Client: My target is a GCN5-related N-acetyltransferase from Alicyclobacillus, possibly just one domain of it, and I have a 69-residue minibinder.

Target: MYQRETLIAFARVVSDLATFAYLTDMFVLPEYRGHGVGKALIRSIMKHPHLQSLRRFVLVTSDAHGLYEQFGFRPIQDPGKYMEMVTPVASLYEID

Starting design: MRPPTIKEAIELAKQGKIYLNFYEDEDGNPILVVIAASPTLGVFAYHIDPESKEFKELKKLRRKQLAQQ

Backbone model:
Amino acid sequence: MYQRETLIAFARVVSDLATFAYLTDMFVLPEYRGHGVGKALIRSIMKHPHLQSLRRFVLVTSDAHGLYEQFGFRPIQDPGKYMEMVTPVASLYEID
Amino acid sequence: MRPPTIKEAIELAKQGKIYLNFYEDEDGNPILVVIAASPTLGVFAYHIDPESKEFKELKKLRRKQLAQQ
């Protein structure tokens, strides 16, 4: 009622601000999807002055490849060089 | 993740601790994007009333940021 602003989307960038960045937690509230909001977030990230000289900028997406490709992201050229260790959420809260 | 309130964003922008961008969605509604650092970069987009004093203050602060580039 007195509120004049509404949070409509968010994301998170994990970075040393020098060599590497990882874009994660990208989310646009459902009622605001399909209106260019996600593109605005990515555009702002790509313009951030501390993210301009990175060796590598990565993200994971299941269904938004076309969005990120507009900003120069491409599928990993050599996926065989990438490894991960995944800890299940249940294991993070184990109780003996 | 803890999005700043708009008043917090104004204060952080005065301290040079926040990056601001202004866009419109496809319907012409203003979008404010805020990037704050601690401990990662949090990126937050808001719809915001373009007639509010807070919006006008943030636009002024953005112009200052651009002038410092």

How does the binder sit?

Consultant: Its third strand runs alongside the target's strand, with backbone hydrogen bonds from binder Leu41, Val43, Ala45 and His47 to target Val13, Ala11, Ala9, Ile8 and Thr6. Its first two strands lie against the target helix bearing Ala40, Arg43 and Ser44, and the loop between them reaches target His35. The structures are computed, and every effect on binding is a judgment from a model's scoring of the interface, with nothing measured.

Client: The first candidate combines Y19F and V43K. Binder Tyr19 touches target Lys47, His48 and Pro49, hydrogen bonding to the Lys47 backbone, while binder Val43 rests against target Ala11 and Ile45.

Consultant: Predicted affinity falls, and the model cannot place the binder reliably. Burying lysine's charge among nonpolar groups is a plausible cause, though the missing tyrosine hydroxyl may contribute. The starting design remains the running best.

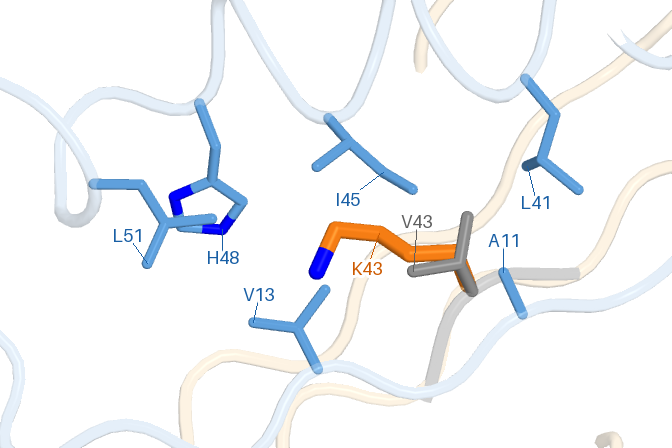
V43K is shown with the old side chain gray, the new one orange and target residues, including Ala11 and Ile45, blue. Here and below, any dashes link polar atoms that lie close in one sampled model; a bond that most other predictions lack is treated as absent in the text.

Client: What about G42N? Binder Gly42, in the third strand, only grazes target Ala11.

Consultant: It is superior by the score and becomes the running best. Asn42 just brushes target Ala11 and Arg12, while binder Tyr19 trades target Lys47 for His50. The contacts explain little, but replacing flexible glycine may steady the pairing strand.

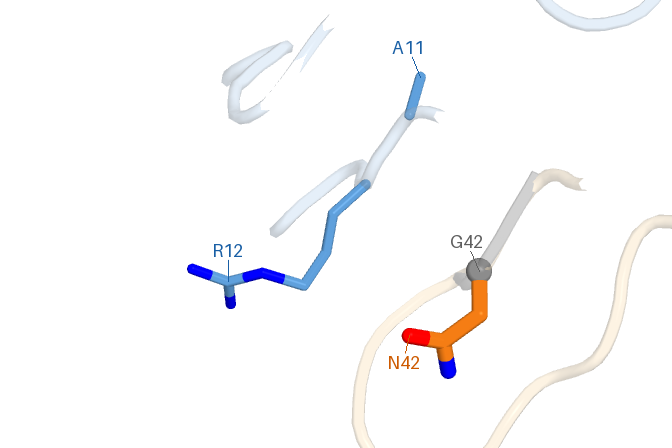
G42N is shown near target Ala11 and Arg12.

Client: Next come D25E and A45K. Binder Asp25 touches target His35, and binder Ala45 pairs with target Ile8 and Ala9, lying against the latter.

Consultant: The predicted effect is strongly negative, with no dependable binding arrangement, so both are dropped. A long, charged lysine probably fits poorly in alanine's small space, but the two replacements cannot be separated.

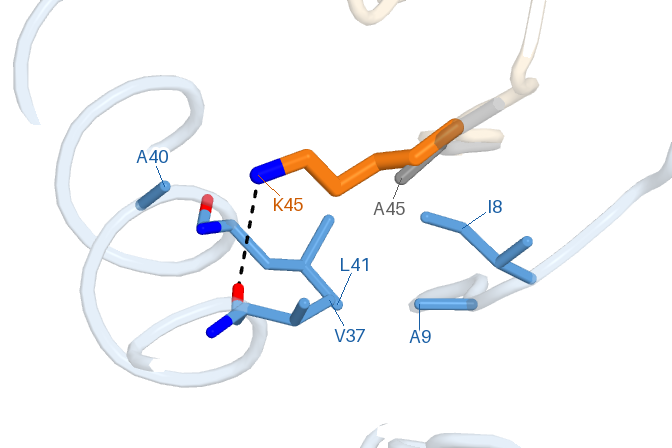
A45K is shown with target Ile8, Ala9, Val37, Ala40 and Leu41.

Client: And V43T with Y46Q? Binder Val43 now contacts target Ala11, Leu41 and Ile45, and binder Tyr46 lies over target Thr6 and Leu7.

Consultant: This candidate is far inferior by the score, and its placement is uncertain. Both replacements make the pairing strand more polar, which may weaken its nonpolar packing. Neither is kept.

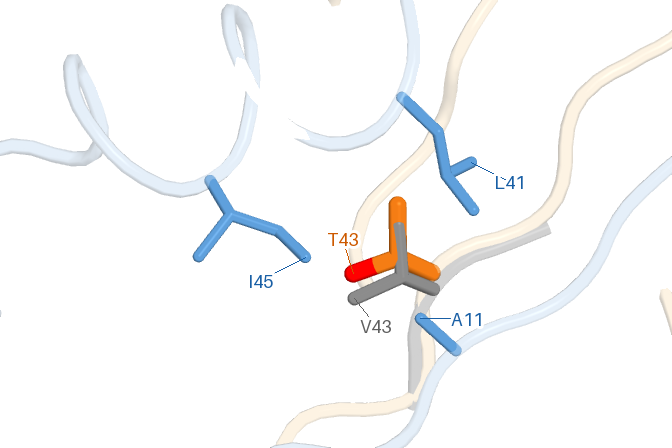
V43T is shown beside target Ala11, Leu41 and Ile45.

Client: What does F55Y do? Binder Phe55, in the second helix, has no consistent contact with the target.

Consultant: Predicted affinity is about level. Tyr55 also stays off the interface, so its hydroxyl apparently has nothing to offer. The running best keeps phenylalanine.

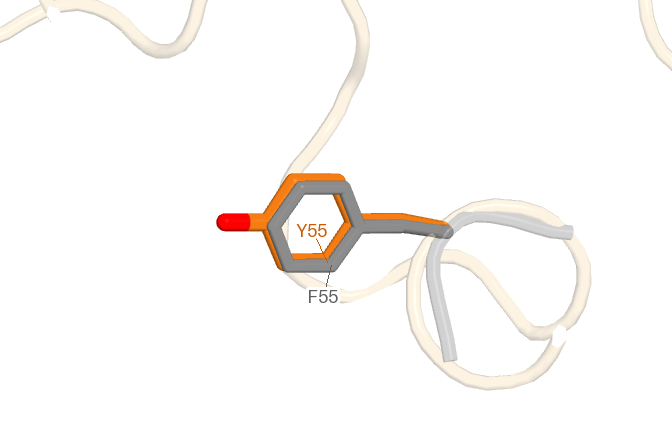
F55Y is shown with no target residue near enough to draw.

Client: How about E26H? Binder Glu26 sits in a loop against target His35 and Gly36, with a backbone hydrogen bond to His35.

Consultant: The predicted effect is neutral, and it is not adopted. His26 preserves those contacts, although binder Asp27 loses its hydrogen bond to target His35. A link between backbones can plausibly survive a change of side chain.

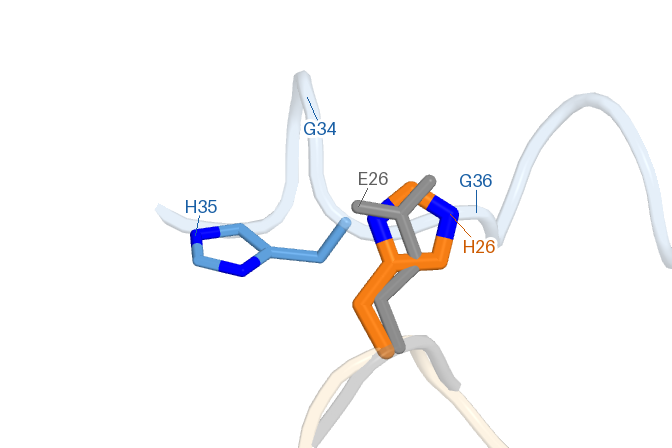
E26H is shown next to target Gly34, His35 and Gly36.

Client: Now take T5I and L41Q. Binder Thr5 has no regular target contact. Binder Leu41 pairs with target Val13 and nestles against Val13, Leu17 and Leu51.

Consultant: The pair is inferior by the score and is set aside. Ile5 remains out of contact, while Gln41 keeps the backbone bond but loses target Leu51. A polar amide in that oily patch is the likelier cause.

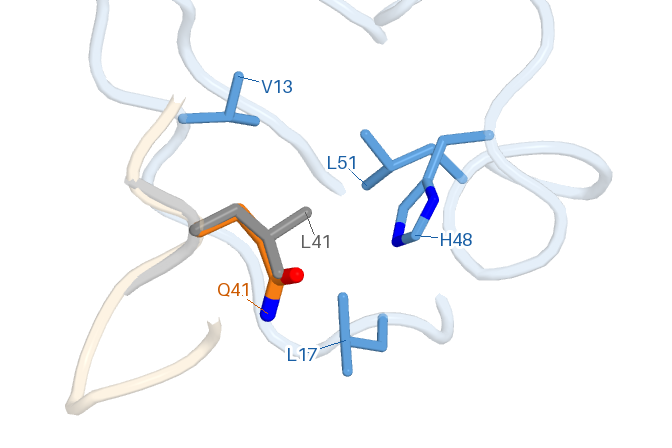
L41Q is shown among target Val13, Leu17, His48 and Leu51.

Client: What of P3V with E26Y? Binder Pro3 touches target Leu7, and Glu26 is against target His35 and Gly36.

Consultant: Predicted affinity hardly moves, so the running best stands. Val3 still meets target Leu7, and Tyr26 keeps the loop contacts while adding target Gly34. Extra bulk at this edge seems to bring little.

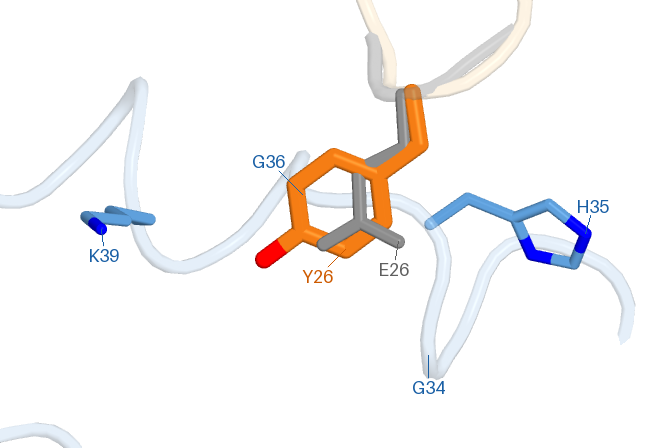
E26Y is shown with target Gly34, His35, Gly36 and Lys39.

Client: Suppose the replacement is V43W, where the binder's valine meets target Ala11, Leu41 and Ile45.

Consultant: It is comparable by the score, and valine stays. Trp43 holds the backbone bond, reaches target Val13, His48 and Leu51, and hydrogen bonds to Ser44. However, binder Asn21, Val33 and Ile35 stop packing against that serine, so gains and losses may cancel.

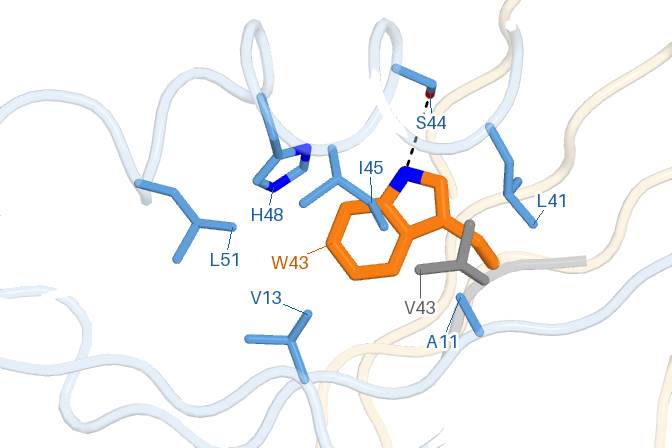
V43W is shown with target Val13, Leu41, Ser44, Ile45, His48 and Leu51.

Client: And I35R? Binder Ile35, in the second strand, lies against target Ser44 and His48.

Consultant: Predicted affinity falls steeply, and no trustworthy complex emerges. This lone replacement suggests that a long, charged side chain is unwelcome where the binder's sheet meets the target's helix. Isoleucine is retained.

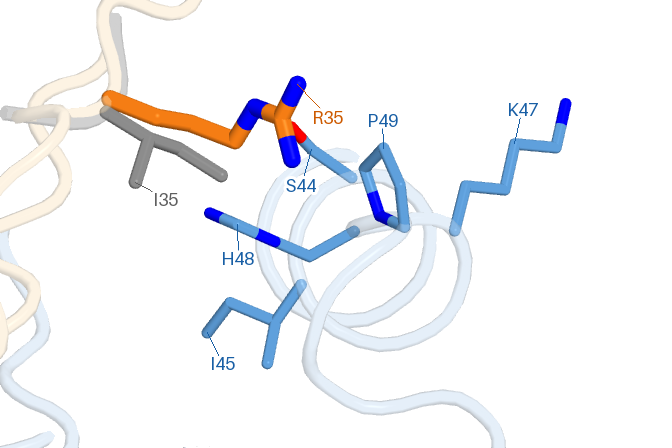
I35R is shown facing target Ser44, Ile45, Lys47, His48 and Pro49.

Client: What happens with N42M? Binder Asn42 only skims target Ala11 and Arg12.

Consultant: The predicted effect is negligible, so asparagine stays. Met42 makes fuller contact with target Arg12 without benefit. That fits the idea that leaving glycine behind matters more here than any particular contact.

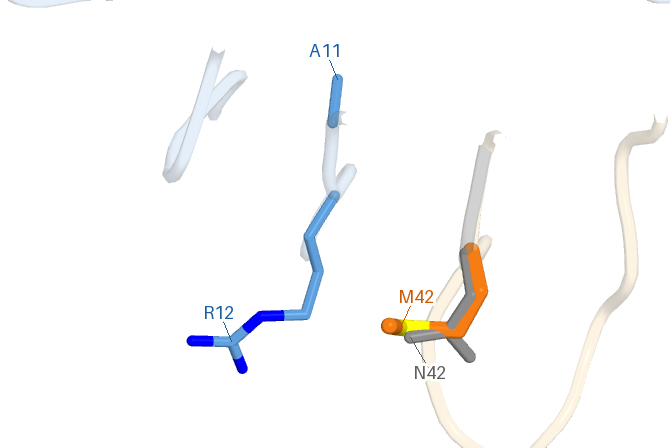
N42M is shown beside target Ala11 and Arg12.

Client: Consider Y23D with E26D. Binder Tyr23 covers target Ala40, Arg43 and Ser44, hydrogen bonding to the Ser44 backbone. Glu26 has its contacts with target His35 and Gly36.

Consultant: Predicted affinity rises sharply, making this the running best. Asp23 still touches target Ala40 and forms a salt bridge with Arg43. Asp26 keeps the His35 link and adds a hydrogen bond to the target's Gly36 backbone. Pairing opposite charges is an appealing explanation, but either replacement could be responsible.

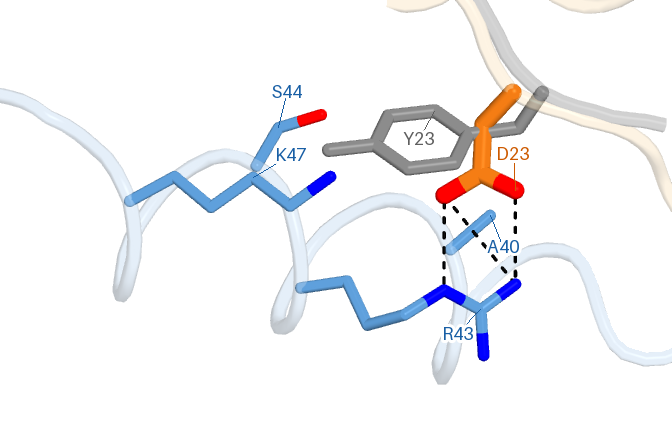
Y23D is shown with target Ala40, Arg43, Ser44 and Lys47.

Client: Then I18A and P39E? Neither binder Ile18, in the first strand, nor Pro39, in a loop, stays in contact with the target.

Consultant: This candidate is far superior by the score, and both replacements join the running best. The new residues also stay off the target, and the only added contact is between binder Leu41 and target His48. That hardly explains such a large gain, which may come from how the binder's own fold settles.

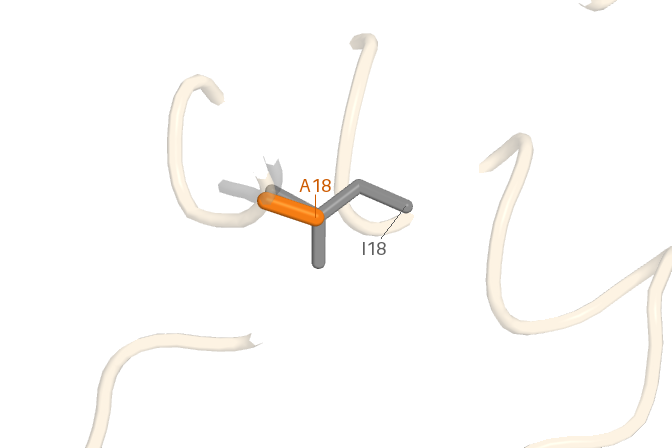
I18A is shown without any target residue in drawing range.

Client: What about D26N? Binder Asp26 hydrogen bonds to the backbones of target His35 and Gly36.

Consultant: Predicted affinity is essentially unchanged, and aspartate is kept. Asn26 gives up the Gly36 bond and makes another to the target's His35 backbone. Negative charge therefore seems unnecessary at this position.

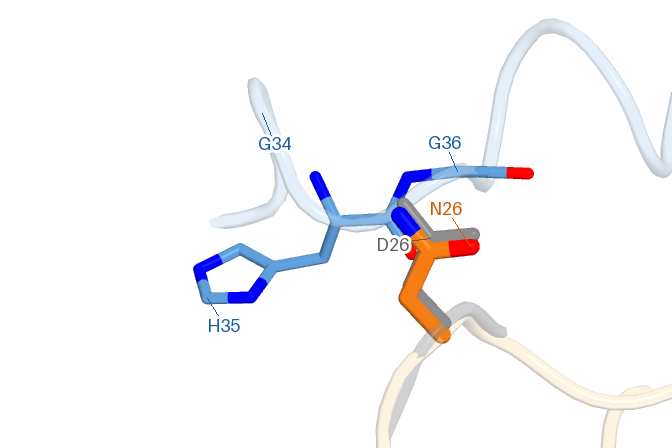
D26N is shown near target Gly34, His35 and Gly36.

Client: How do P3I and L41T fare? Binder Pro3 meets target Leu7, and binder Leu41 now touches target Val13, Leu17, His48 and Leu51.

Consultant: The predicted effect is heavily negative, and both are discarded. Ile3 still reaches target Leu7, but Thr41 holds only Val13. As with glutamine, the likely trouble is a poorly filled nonpolar patch, though neither change at 41 comes alone.

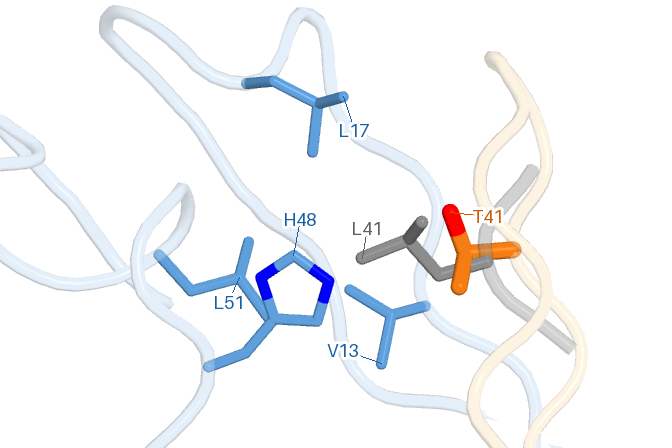
L41T is shown with target Val13, Leu17, His48 and Leu51.

Client: Next are D23Y and T40E. Binder Asp23 touches target Ala40 and bridges to Arg43, while binder Thr40 lies against target Arg12 and Val14.

Consultant: Predicted affinity falls, so the running best is unchanged. Tyr23 regains its old contacts at the cost of the salt bridge. Glu40 forms its own bridge with target Arg12 but loses Val14, and binder Leu41 stops packing against target Val13. The result is consistent with aspartate being preferred at 23, although Glu40 may share the blame.

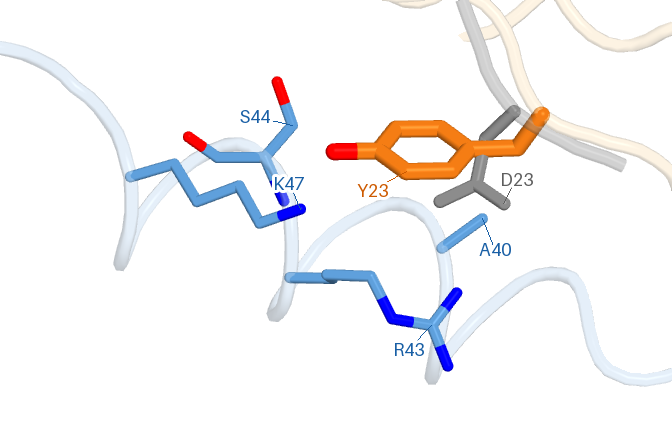
D23Y is shown against target Ala40, Arg43, Ser44 and Lys47.

Client: And V43I with Y46V? Binder Val43 sits against target Ala11, Leu41 and Ile45, and Tyr46 against target Thr6 and Leu7.

Consultant: They are much inferior by the score and are not kept. Ile43 adds target Arg12 and Val13, and Val46 adds Glu5, but binder Pro3 loses target Leu7 and binder Leu41 loses its packing on target Val13. Since even tryptophan is tolerated at 43, I suspect the loss of the aromatic ring at 46, though this pair cannot settle it.

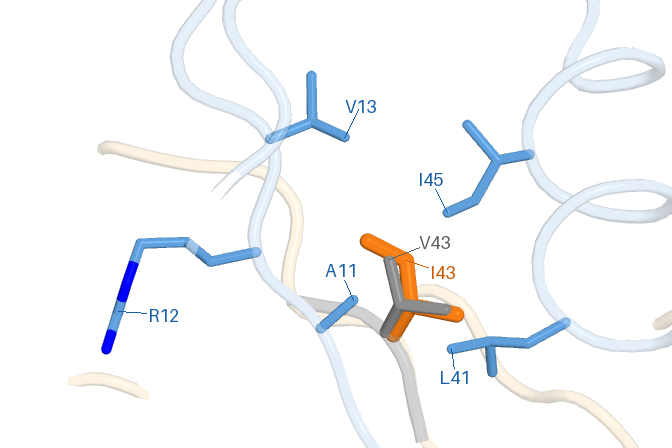
V43I is shown with target Ala11, Arg12, Val13, Leu41 and Ile45.

Client: What does Y19R give? Binder Tyr19 now rests on target His48 and Pro49.

Consultant: The predicted effect is about nil, and tyrosine stays. Arg19 touches the same residues, while binder Asn21 loses its hydrogen bond to target Ser44. This tolerance hints that lysine at 43 is the greater problem in the earlier Y19F and V43K candidate.

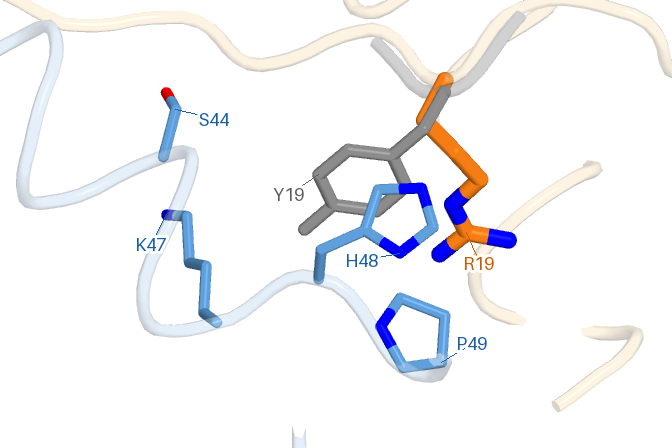
Y19R is shown near target Ser44, Lys47, His48 and Pro49.

Client: Which design comes out best overall?

Consultant: The one carrying G42N, Y23D, E26D, I18A and P39E. It is far superior to the start by the score, and its interface is predicted with confidence.

Final design: MRPPTIKEAIELAKQGKAYLNFDEDDDGNPILVVIAASETLNVFAYHIDPESKEFKELKKLRRKQLAQQ

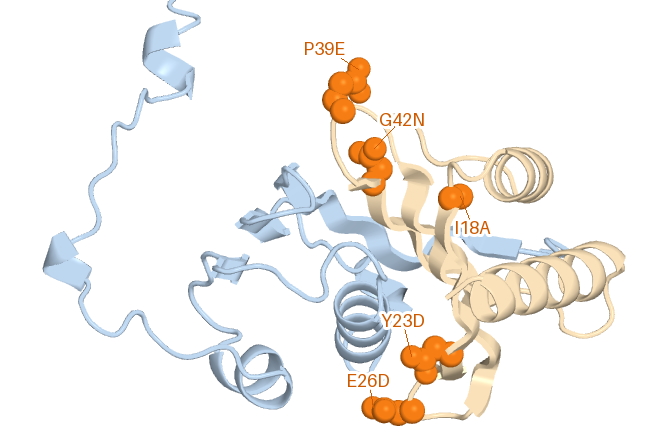
The whole final complex is shown with the target pale blue, the binder pale orange and side chains that differ from the start as orange spheres.

Client: So what does this target want from a binder?

Consultant: The predictions favor a strand at binder positions 41 to 47, paired with the target's strand from Thr6 to Val13. They favor leucine at 41 for the patch around target Val13, Leu17 and Leu51, valine at 43 with room for tryptophan, small alanine at 45, and tyrosine at 46 over target Thr6 and Leu7. Much of that rests on paired replacements. Single replacements support asparagine or methionine over glycine at 42, and isoleucine over arginine at 35.

Around this core, the predictions favor aspartate at 23 facing target Arg43, and a loop backbone at 26 that meets target His35, with some freedom in its side chain. Ala18 and Glu39 are favored together despite lying off the interface. The modelled results argue against charged or polar side chains at 35, 41, 43 and 45, against losing the ring at 46, and against assuming that more contacts mean tighter binding.